Reading a series of nanobody variants against an aldolase

The target is a protein annotated as an aldolase from the Rhizobium/Agrobacterium group, possibly just one domain of it. The site is mostly helical and mixes hydrophobic and charged side chains.

Target sequence: MYALRERGRALEDKFAYDQSFQFRAEARRNKLMGLWAASLLGVADADGYVQDLVSFTLDDKTLHDIATKLRHDFDAAGIAVTDEQLQAKMHDLLIEVVKEMQTA

Starting nanobody: EVQLVESGGGLVKPGGSLRLSCAASGFTSSISAMAWFRQAPGKEREFVSAIIGSDIILYADSVKGRFTISRDNAKNSLYLQMNSLRAEDTAVYYCAASRRYPDDYPDPSEYSYWGQGTLVTVSS

Predicted complex (target, then binder):
């Protein structure tokens, strides 16, 4: 009985660690998405744009994703970026971030 | 081992143009960011421009609209086209590189590889 409790704790710790890794990877990917968008939009304050973007996604309990916000910003600026292009960029940047975090 | 060698510095009058080059050699793995920094006498090294990944291009406010960064992947070279030069642009310009995506791209500590610099003097 005691050994089963210790194994249960170890599994819970591994699950928490795995979720933490994924959250950190996604947060880092979203920052890079913000910099990419700031570059395309030509904003004067790229760091401020990224900070606002990250705050927007964290403050919204309705699960608005970063792609929806970026699409609105691109459309307002007349920059042609499709949903397919946005999803491809999100995928590519997440892969690069995970590679970096795993080789550290 | 990555080596960065800058060239193209010189003396130019205000309003003039220069093109800086940075030749990268000795690398066998990808470089995730390349940047230009500059340092005027008695001042700290300051961010000028960067390319992060393949297509994220960023500029310091003081040079935006006047400077253009570009990269030639076939030659492993980074360039900085400097137009409408001002006396305040006088500095030693450094090429820098990182194997990691920088967390704070204007911070020189994010970059592990540095060239020796090329002097740009803008003077009447």
């Amino acid at each position: 009985m005691y050994a089963l409790r210790e194994r249960g704790r170890a599994l819970e710790d591994k699950f928490a660690y795995d979720q933490s890794f994924q959250f950190r990877a996604e947060a880092r990917r979203n920052k890079l998405m913000g910099l990419w968008a700031a570059s395309l939009l030509g904003v004067a304050d790229a760091d401020g744009y990224v900070q606002d973007l990250v705050s927007f996604t964290l403050d919204d309990k309705t699960l608005h994703d970063i792609a929806t916000k970026l699409r609105h910003d691109f459309d307002a600026a007349g920059i042609a970026v499709t949903d397919e292009q946005l999803q491809a960029k999100m995928h590519d940047l997440l892969i690069e971030v995970v590679k970096e975090m795993q080789t550290a | 081992e990555v080596q960065l060698v800058e060239s193209g510095g010189g003396l130019v009058k205000p309003g003039g143009s220069l093109r800086l080059s940075c030749a990268a050699s000795g690398f066998t793995s990808s470089i995730s960011a390349m940047a230009w920094f500059r340092q005027a006498p008695g001042k700290e090294r300051e961010f000028v421009s960067a390319i992060i990944g393949s297509d994220i291009i960023l500029y310091a406010d003081s040079v935006k609209g006047r400077f253009t960064i570009s990269r030639d992947n076939a030659k492993n070279s980074l360039y900085l086209q400097m137009n409408s030069l001002r006396a305040e642009d006088t500095a030693v310009y450094y090429c820098a590189a990182s194997r990691r995506y920088p967390d704070d791209y204007p911070d020189p500590s994010e970059y592990s590889y540095w060239g020796q610099g090329t002097l740009v003097t803008v003077s009447s």

All structures and outcomes here come from comparing computed models, and none is measured. Numbering runs sequentially along each chain, with no antibody scheme. Mutations are always in the binder and are made on the parent sequence, the best design so far, which changes only when a variant outranks it.

The first design has phenylalanine in place of both Pro102 and Tyr105 in CDR3. Pro102 has no steady contact, while Tyr105 rests against target Leu35 and Asp47. Relative to the parent sequence, this is predicted to be a poorer binder. Phe102 only grazes the target, Phe105 trades target Asp47 for Ala46, and binder Asp103 moves its salt bridge from target Arg28 to Lys31. Losing either the rigid proline or the hydroxyl may shift the loop.

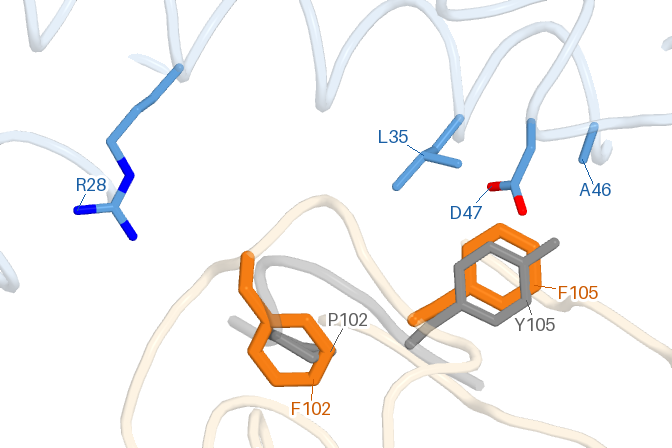
Phe102 and Phe105 near target Arg28, Leu35, Ala46 and Asp47, with old side chains gray, new ones orange and target residues blue. Each close-up shows one of several predicted models, with close polar atoms joined by dashes; a bond that most other predictions lack is treated as absent in the text.

Next come glutamate in place of Asp55 in CDR2 and histidine in place of Arg100 in CDR3. Asp55 hydrogen-bonds to target Trp36 and pairs with Lys89, and Arg100 brushes target Glu100. The modelled interaction loses a great deal of strength. The binder cannot be placed reliably, so neither mutation can be singled out.

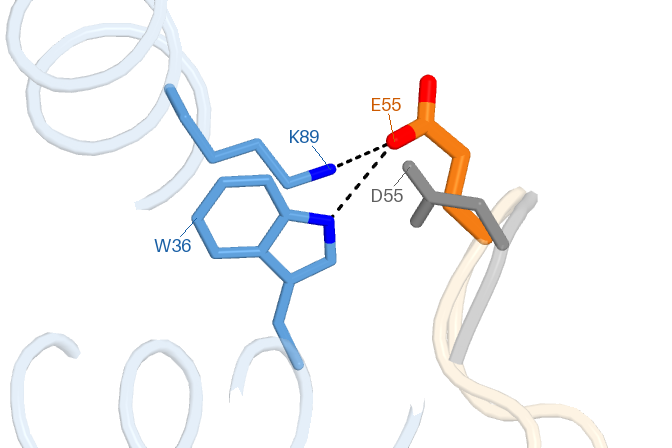
Glutamate in place of Asp55, with target Trp36 and Lys89.

Now take asparagine in place of Tyr101 in CDR3. The tyrosine lies against target Leu32, Glu96 and Glu100, and its backbone hydrogen-bonds to Arg28 and Glu100. This is likely a wash. Asn101 keeps both backbone bonds and adds a side-chain bond to target Glu100, which may offset the lost packing against Glu96.

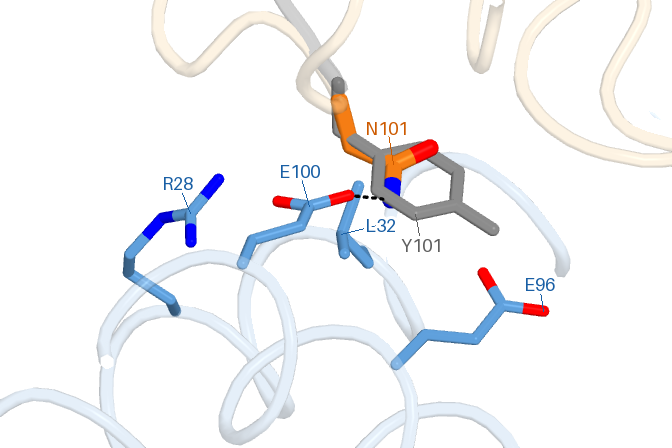
Asparagine in place of Tyr101, with target Arg28, Leu32, Glu96 and Glu100.

Another design has phenylalanine in place of Ser32 in CDR1 and histidine in place of Pro106 in CDR3. The old residues lightly touch target Glu100 and Asp47, respectively. For predicted binding, the pair is beneficial, and both enter the parent sequence. Phe32 settles against target Glu100, His106 remains marginal, and binder Ile56 reaches target Leu32, although Asp55 loses its bond to target Trp36. The extra packing may explain the gain.

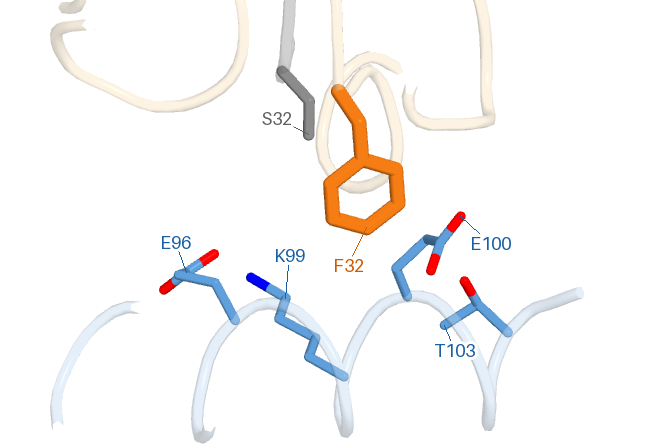
Phenylalanine in place of Ser32, with target Glu96, Lys99 and Glu100.

Consider leucine in place of Gly53 in CDR2 with isoleucine in place of Tyr101. The glycine has no steady partner, and the tyrosine contacts target Arg28, Leu32 and Glu100. The result is predicted to be a far poorer binder than the parent sequence. No dependable arrangement emerges, so contacts cannot explain why.

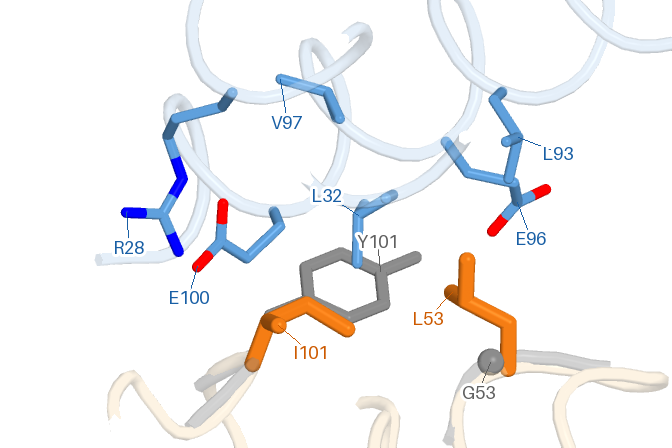
Leu53 and Ile101 laid onto the earlier pose, with target Arg28, Leu32, Leu93 and Glu96.

The next design puts lysine in place of Phe32, which leans on target Glu100, and leucine in place of the uninvolved Gly53. The computed interaction keeps about the same strength, so neither is retained. Lys32 forms a salt bridge with target Glu96 and Leu53 skims target Leu93, but binder Ile56 loses target Leu32. Gains and losses may cancel.

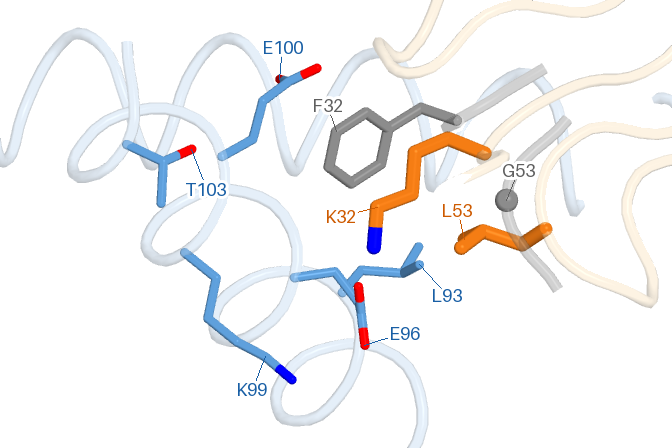
Lys32 and Leu53 on the binder, with target Leu93, Glu96, Lys99 and Glu100.

Then there is tryptophan in place of Tyr101 with valine in place of Tyr105. The first tyrosine covers target Leu32 and Glu100, the second Leu35 and Asp47. This is likely a major setback. The binding geometry becomes uncertain, and it is only a guess that tryptophan is too bulky or valine too short.

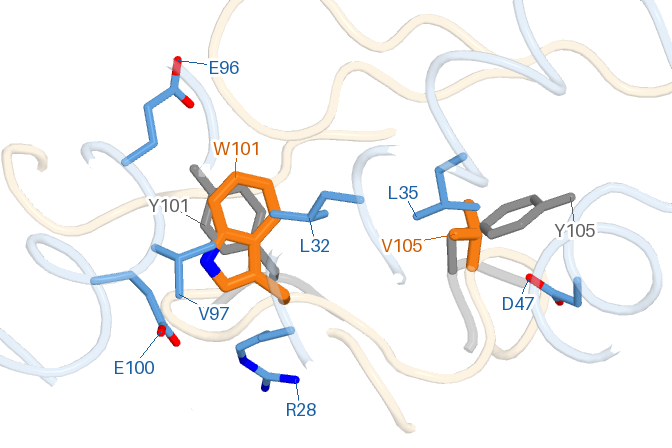
Trp101 and Val105, with target Leu32, Leu35, Asp47 and Glu100.

In CDR2, threonine goes in place of both Ile56 and Ile57. Ile56 sits on target Leu32, Leu35 and Trp36, while the Ile57 backbone bonds to target Ser39. The expected effect on binding is detrimental. Thr57 adds a hydrogen bond to target Ser39, but Thr56 no longer reaches Leu32. A smaller, polar side chain probably suits that hydrophobic patch less well.

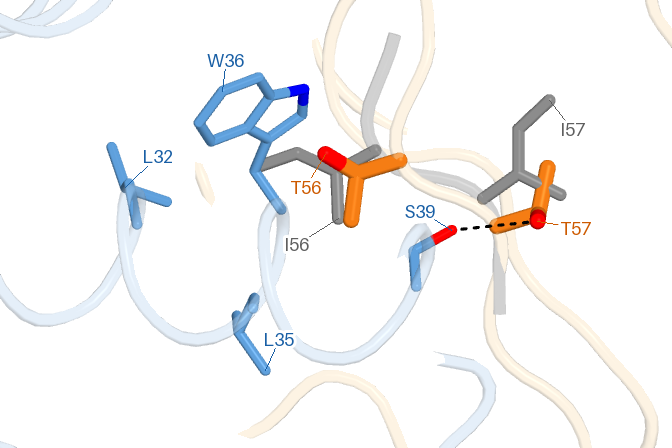
Thr56 and Thr57, with target Leu32, Leu35, Trp36 and Ser39.

Glutamate in place of Asp55, the partner of target Lys89, is next combined with lysine in place of Tyr101, the neighbor of target Leu32 and Glu100. Together they make a much poorer predicted binder. There is no trustworthy pose to interpret, though both designs with the longer acid at binder position 55 fare badly.

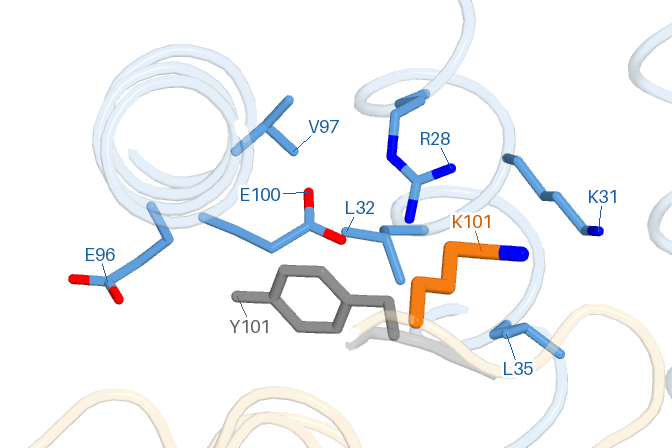
Lys101 laid onto the earlier pose, with target Arg28, Lys31, Leu32 and Glu100.

Another variant has glycine in place of Phe32 and tryptophan in place of Leu58 in CDR2. Phe32 meets target Glu100, and Leu58 just reaches target Leu35 and Ala46. The modelled interaction weakens sharply, with no clear docking arrangement. A looser CDR1 or crowding by tryptophan could be responsible.

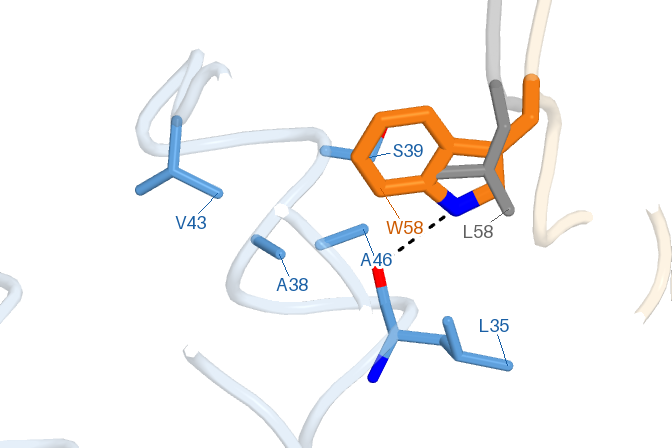
Tryptophan in place of Leu58, with target Leu35, Ser39, Val43 and Ala46.

In CDR3, glutamine goes in place of Asp103, whose backbone bonds to target Lys31, and arginine in place of Tyr105, which lies on target Leu35 and Asp47. This is likely a large step backward. The binder's position is unresolved, but a more positive loop may sit badly beside target Arg28 and Lys31.

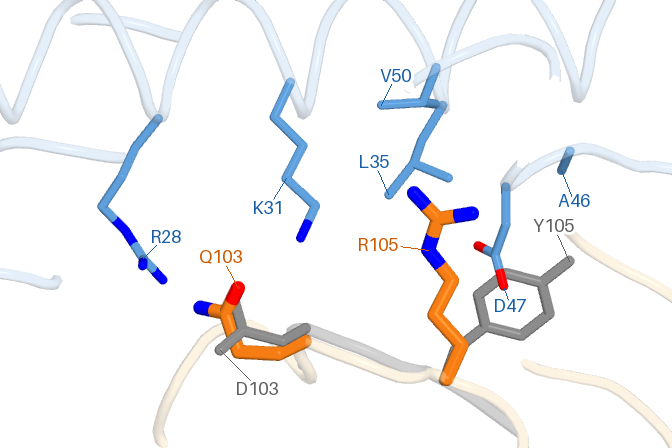
Gln103 and Arg105 laid onto the earlier pose, with target Arg28, Lys31, Leu35 and Asp47.

Now lysine in place of Phe32 accompanies isoleucine in place of Tyr101. Both old rings contact target Glu100, and the tyrosine also meets Leu32. For predicted binding this is beneficial, and both mutations join the parent sequence. Lys32 pairs with target Glu96, Ile101 preserves the tyrosine's backbone bonds and packing, and binder Arg100 now rests on target Glu100. Neither mutation gave a better design when paired with Leu53, so the combination seems to matter.

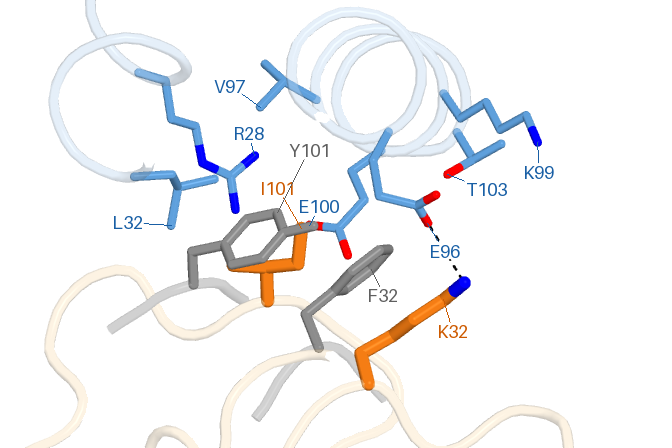
Binder Lys32 and Ile101, with target Arg28, Leu32, Glu96 and Glu100.

The following design has only leucine in place of Gly53, which still lacks a steady contact. It is predicted to be a better binder and becomes the parent sequence. Leu53 lies against target Glu96, and binder Arg100 no longer sits near the like charge of target Arg28. Added packing and reduced repulsion may both help, apparently only once Lys32 and Ile101 are present together.

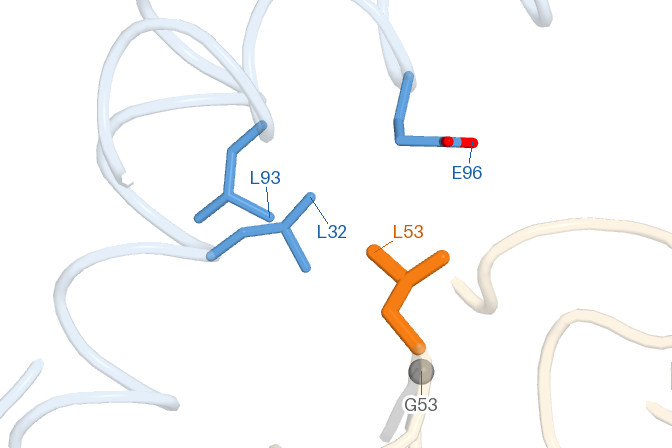
Leucine in place of Gly53, with target Leu32, Leu93 and Glu96.

Next is serine in place of Asp103, which here forms a salt bridge with target Arg28 and a backbone bond with Lys31. The computed interaction loses much of its strength. The binder adopts a different pose, with Ser103 grazing target His91 and Ile95. This single mutation suggests that the aspartate anchors CDR3.

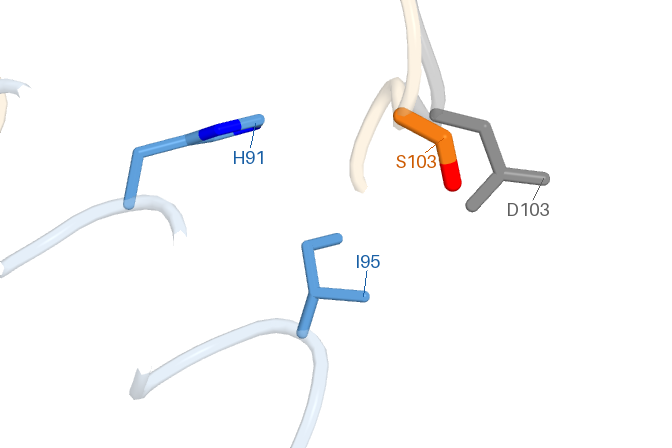
Serine in place of Asp103, with the old binder laid onto the new pose near target His91 and Ile95.

Valine in place of Ile56 then comes with alanine in place of Ile101. The former isoleucine contacts target Leu35 and Trp36, the latter Leu32, Glu96 and Glu100. This is likely a severe setback. Val56 keeps its partners, but Ala101 loses both target glutamates, and binder Leu58 comes off target Leu35. Shorter side chains probably leave the interface underfilled.

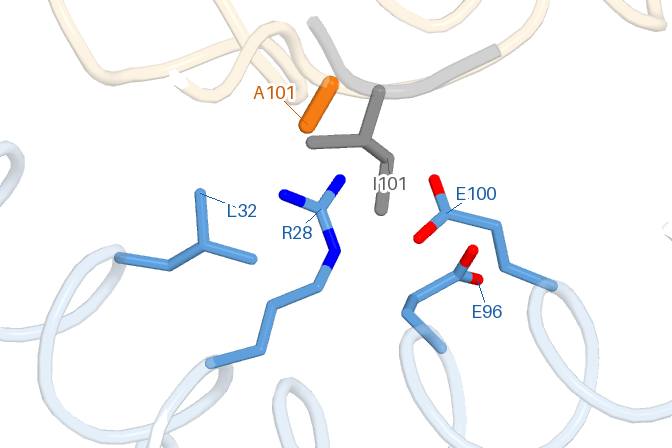
Alanine in place of Ile101, with target Arg28, Leu32, Glu96 and Glu100.

Another design has lysine in place of Ile101 and methionine in place of Asp103, two residues that both bond to target Arg28. The predicted effect is strongly detrimental. Lys101 gains a salt bridge with target Glu100, and Met103 lies along target Arg28, Lys31 and Leu32. However, both polar links to Arg28 vanish and binder Leu53 leaves target Glu96, losses that seem to outweigh the new contacts.

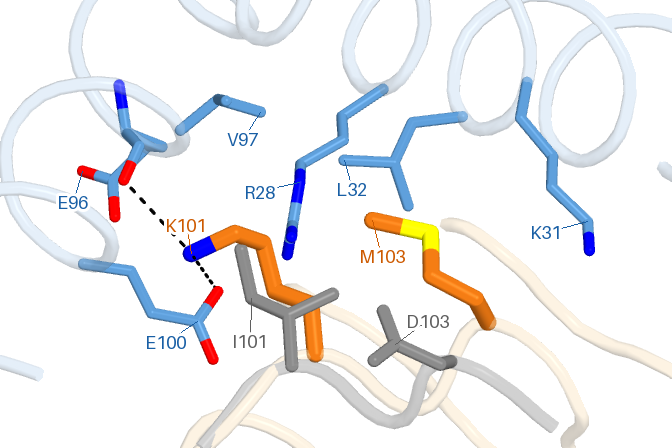
Lys101 and Met103, with target Arg28, Lys31, Leu32 and Glu100.

Take lysine in place of Arg99 in CDR3 with valine in place of Tyr105. Arg99 brushes target Glu100, while Tyr105 covers target Leu35 and now hydrogen-bonds to Asp47. This gives a poorer predicted binder. The lysine stays peripheral, Val105 makes no steady contact, and binder His106 loses its bond to target Asp47. The missing tyrosine is the more plausible cause, though it is not tested alone.

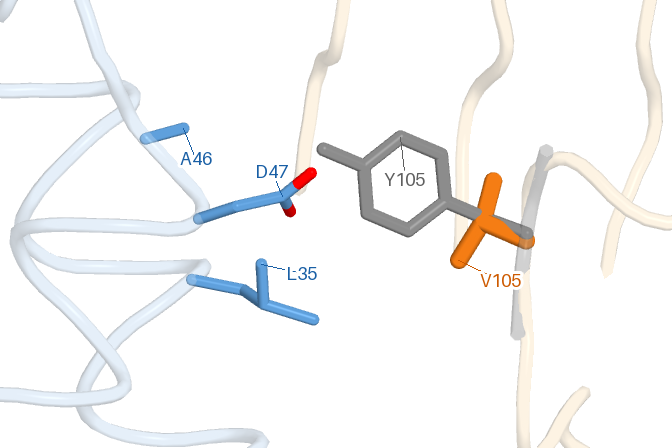
Valine in place of Tyr105, with target Leu35, Ala46 and Asp47.

Valine in place of Ile56 is also paired with leucine in place of Tyr105. Both old residues touch target Leu35, and they reach Trp36 and Asp47, respectively. The modelled interaction is far weaker, without a reliable pose. Trimming both may leave target Leu35 poorly covered.

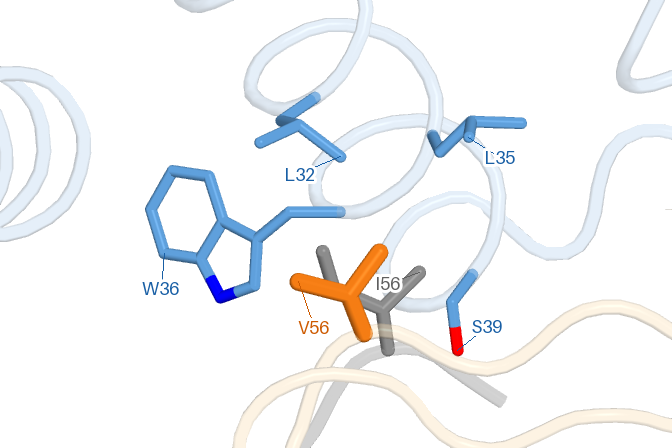
Valine in place of Ile56, with target Leu32, Leu35, Trp36 and Ser39.

The best design overall carries Lys32, Leu53, Ile101 and His106. It is predicted to bind far better than the starting nanobody, and its interface is modelled with confidence.

Best sequence: EVQLVESGGGLVKPGGSLRLSCAASGFTSSIKAMAWFRQAPGKEREFVSAIILSDIILYADSVKGRFTISRDNAKNSLYLQMNSLRAEDTAVYYCAASRRIPDDYHDPSEYSYWGQGTLVTVSS

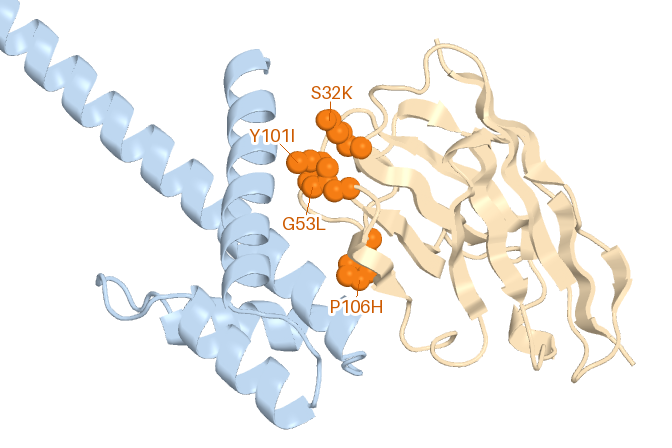
The whole final complex, with the target pale blue, the binder pale orange and side chains that differ from the start as orange spheres.

In CDR3, the predictions favor Asp103 opposite target Arg28, Ile101 spanning target Leu32, Glu96 and Glu100 with its backbone bonds intact, and Tyr105 covering target Leu35 while it and His106 hydrogen-bond to Asp47. In CDR2, they favor hydrophobic Ile56 on target Leu35 and Trp36, the short acid Asp55 beside target Lys89, and the Ile57 backbone bonded to target Ser39. Binder Lys32 and Leu53 engage target Glu96 through charge and packing, and do best together with Ile101. The models argue against removing the charge at binder position 103 and, on the less direct evidence of paired mutations, against shrinking 56 or 105, putting alanine, lysine or tryptophan at 101, lengthening 55 or enlarging 58.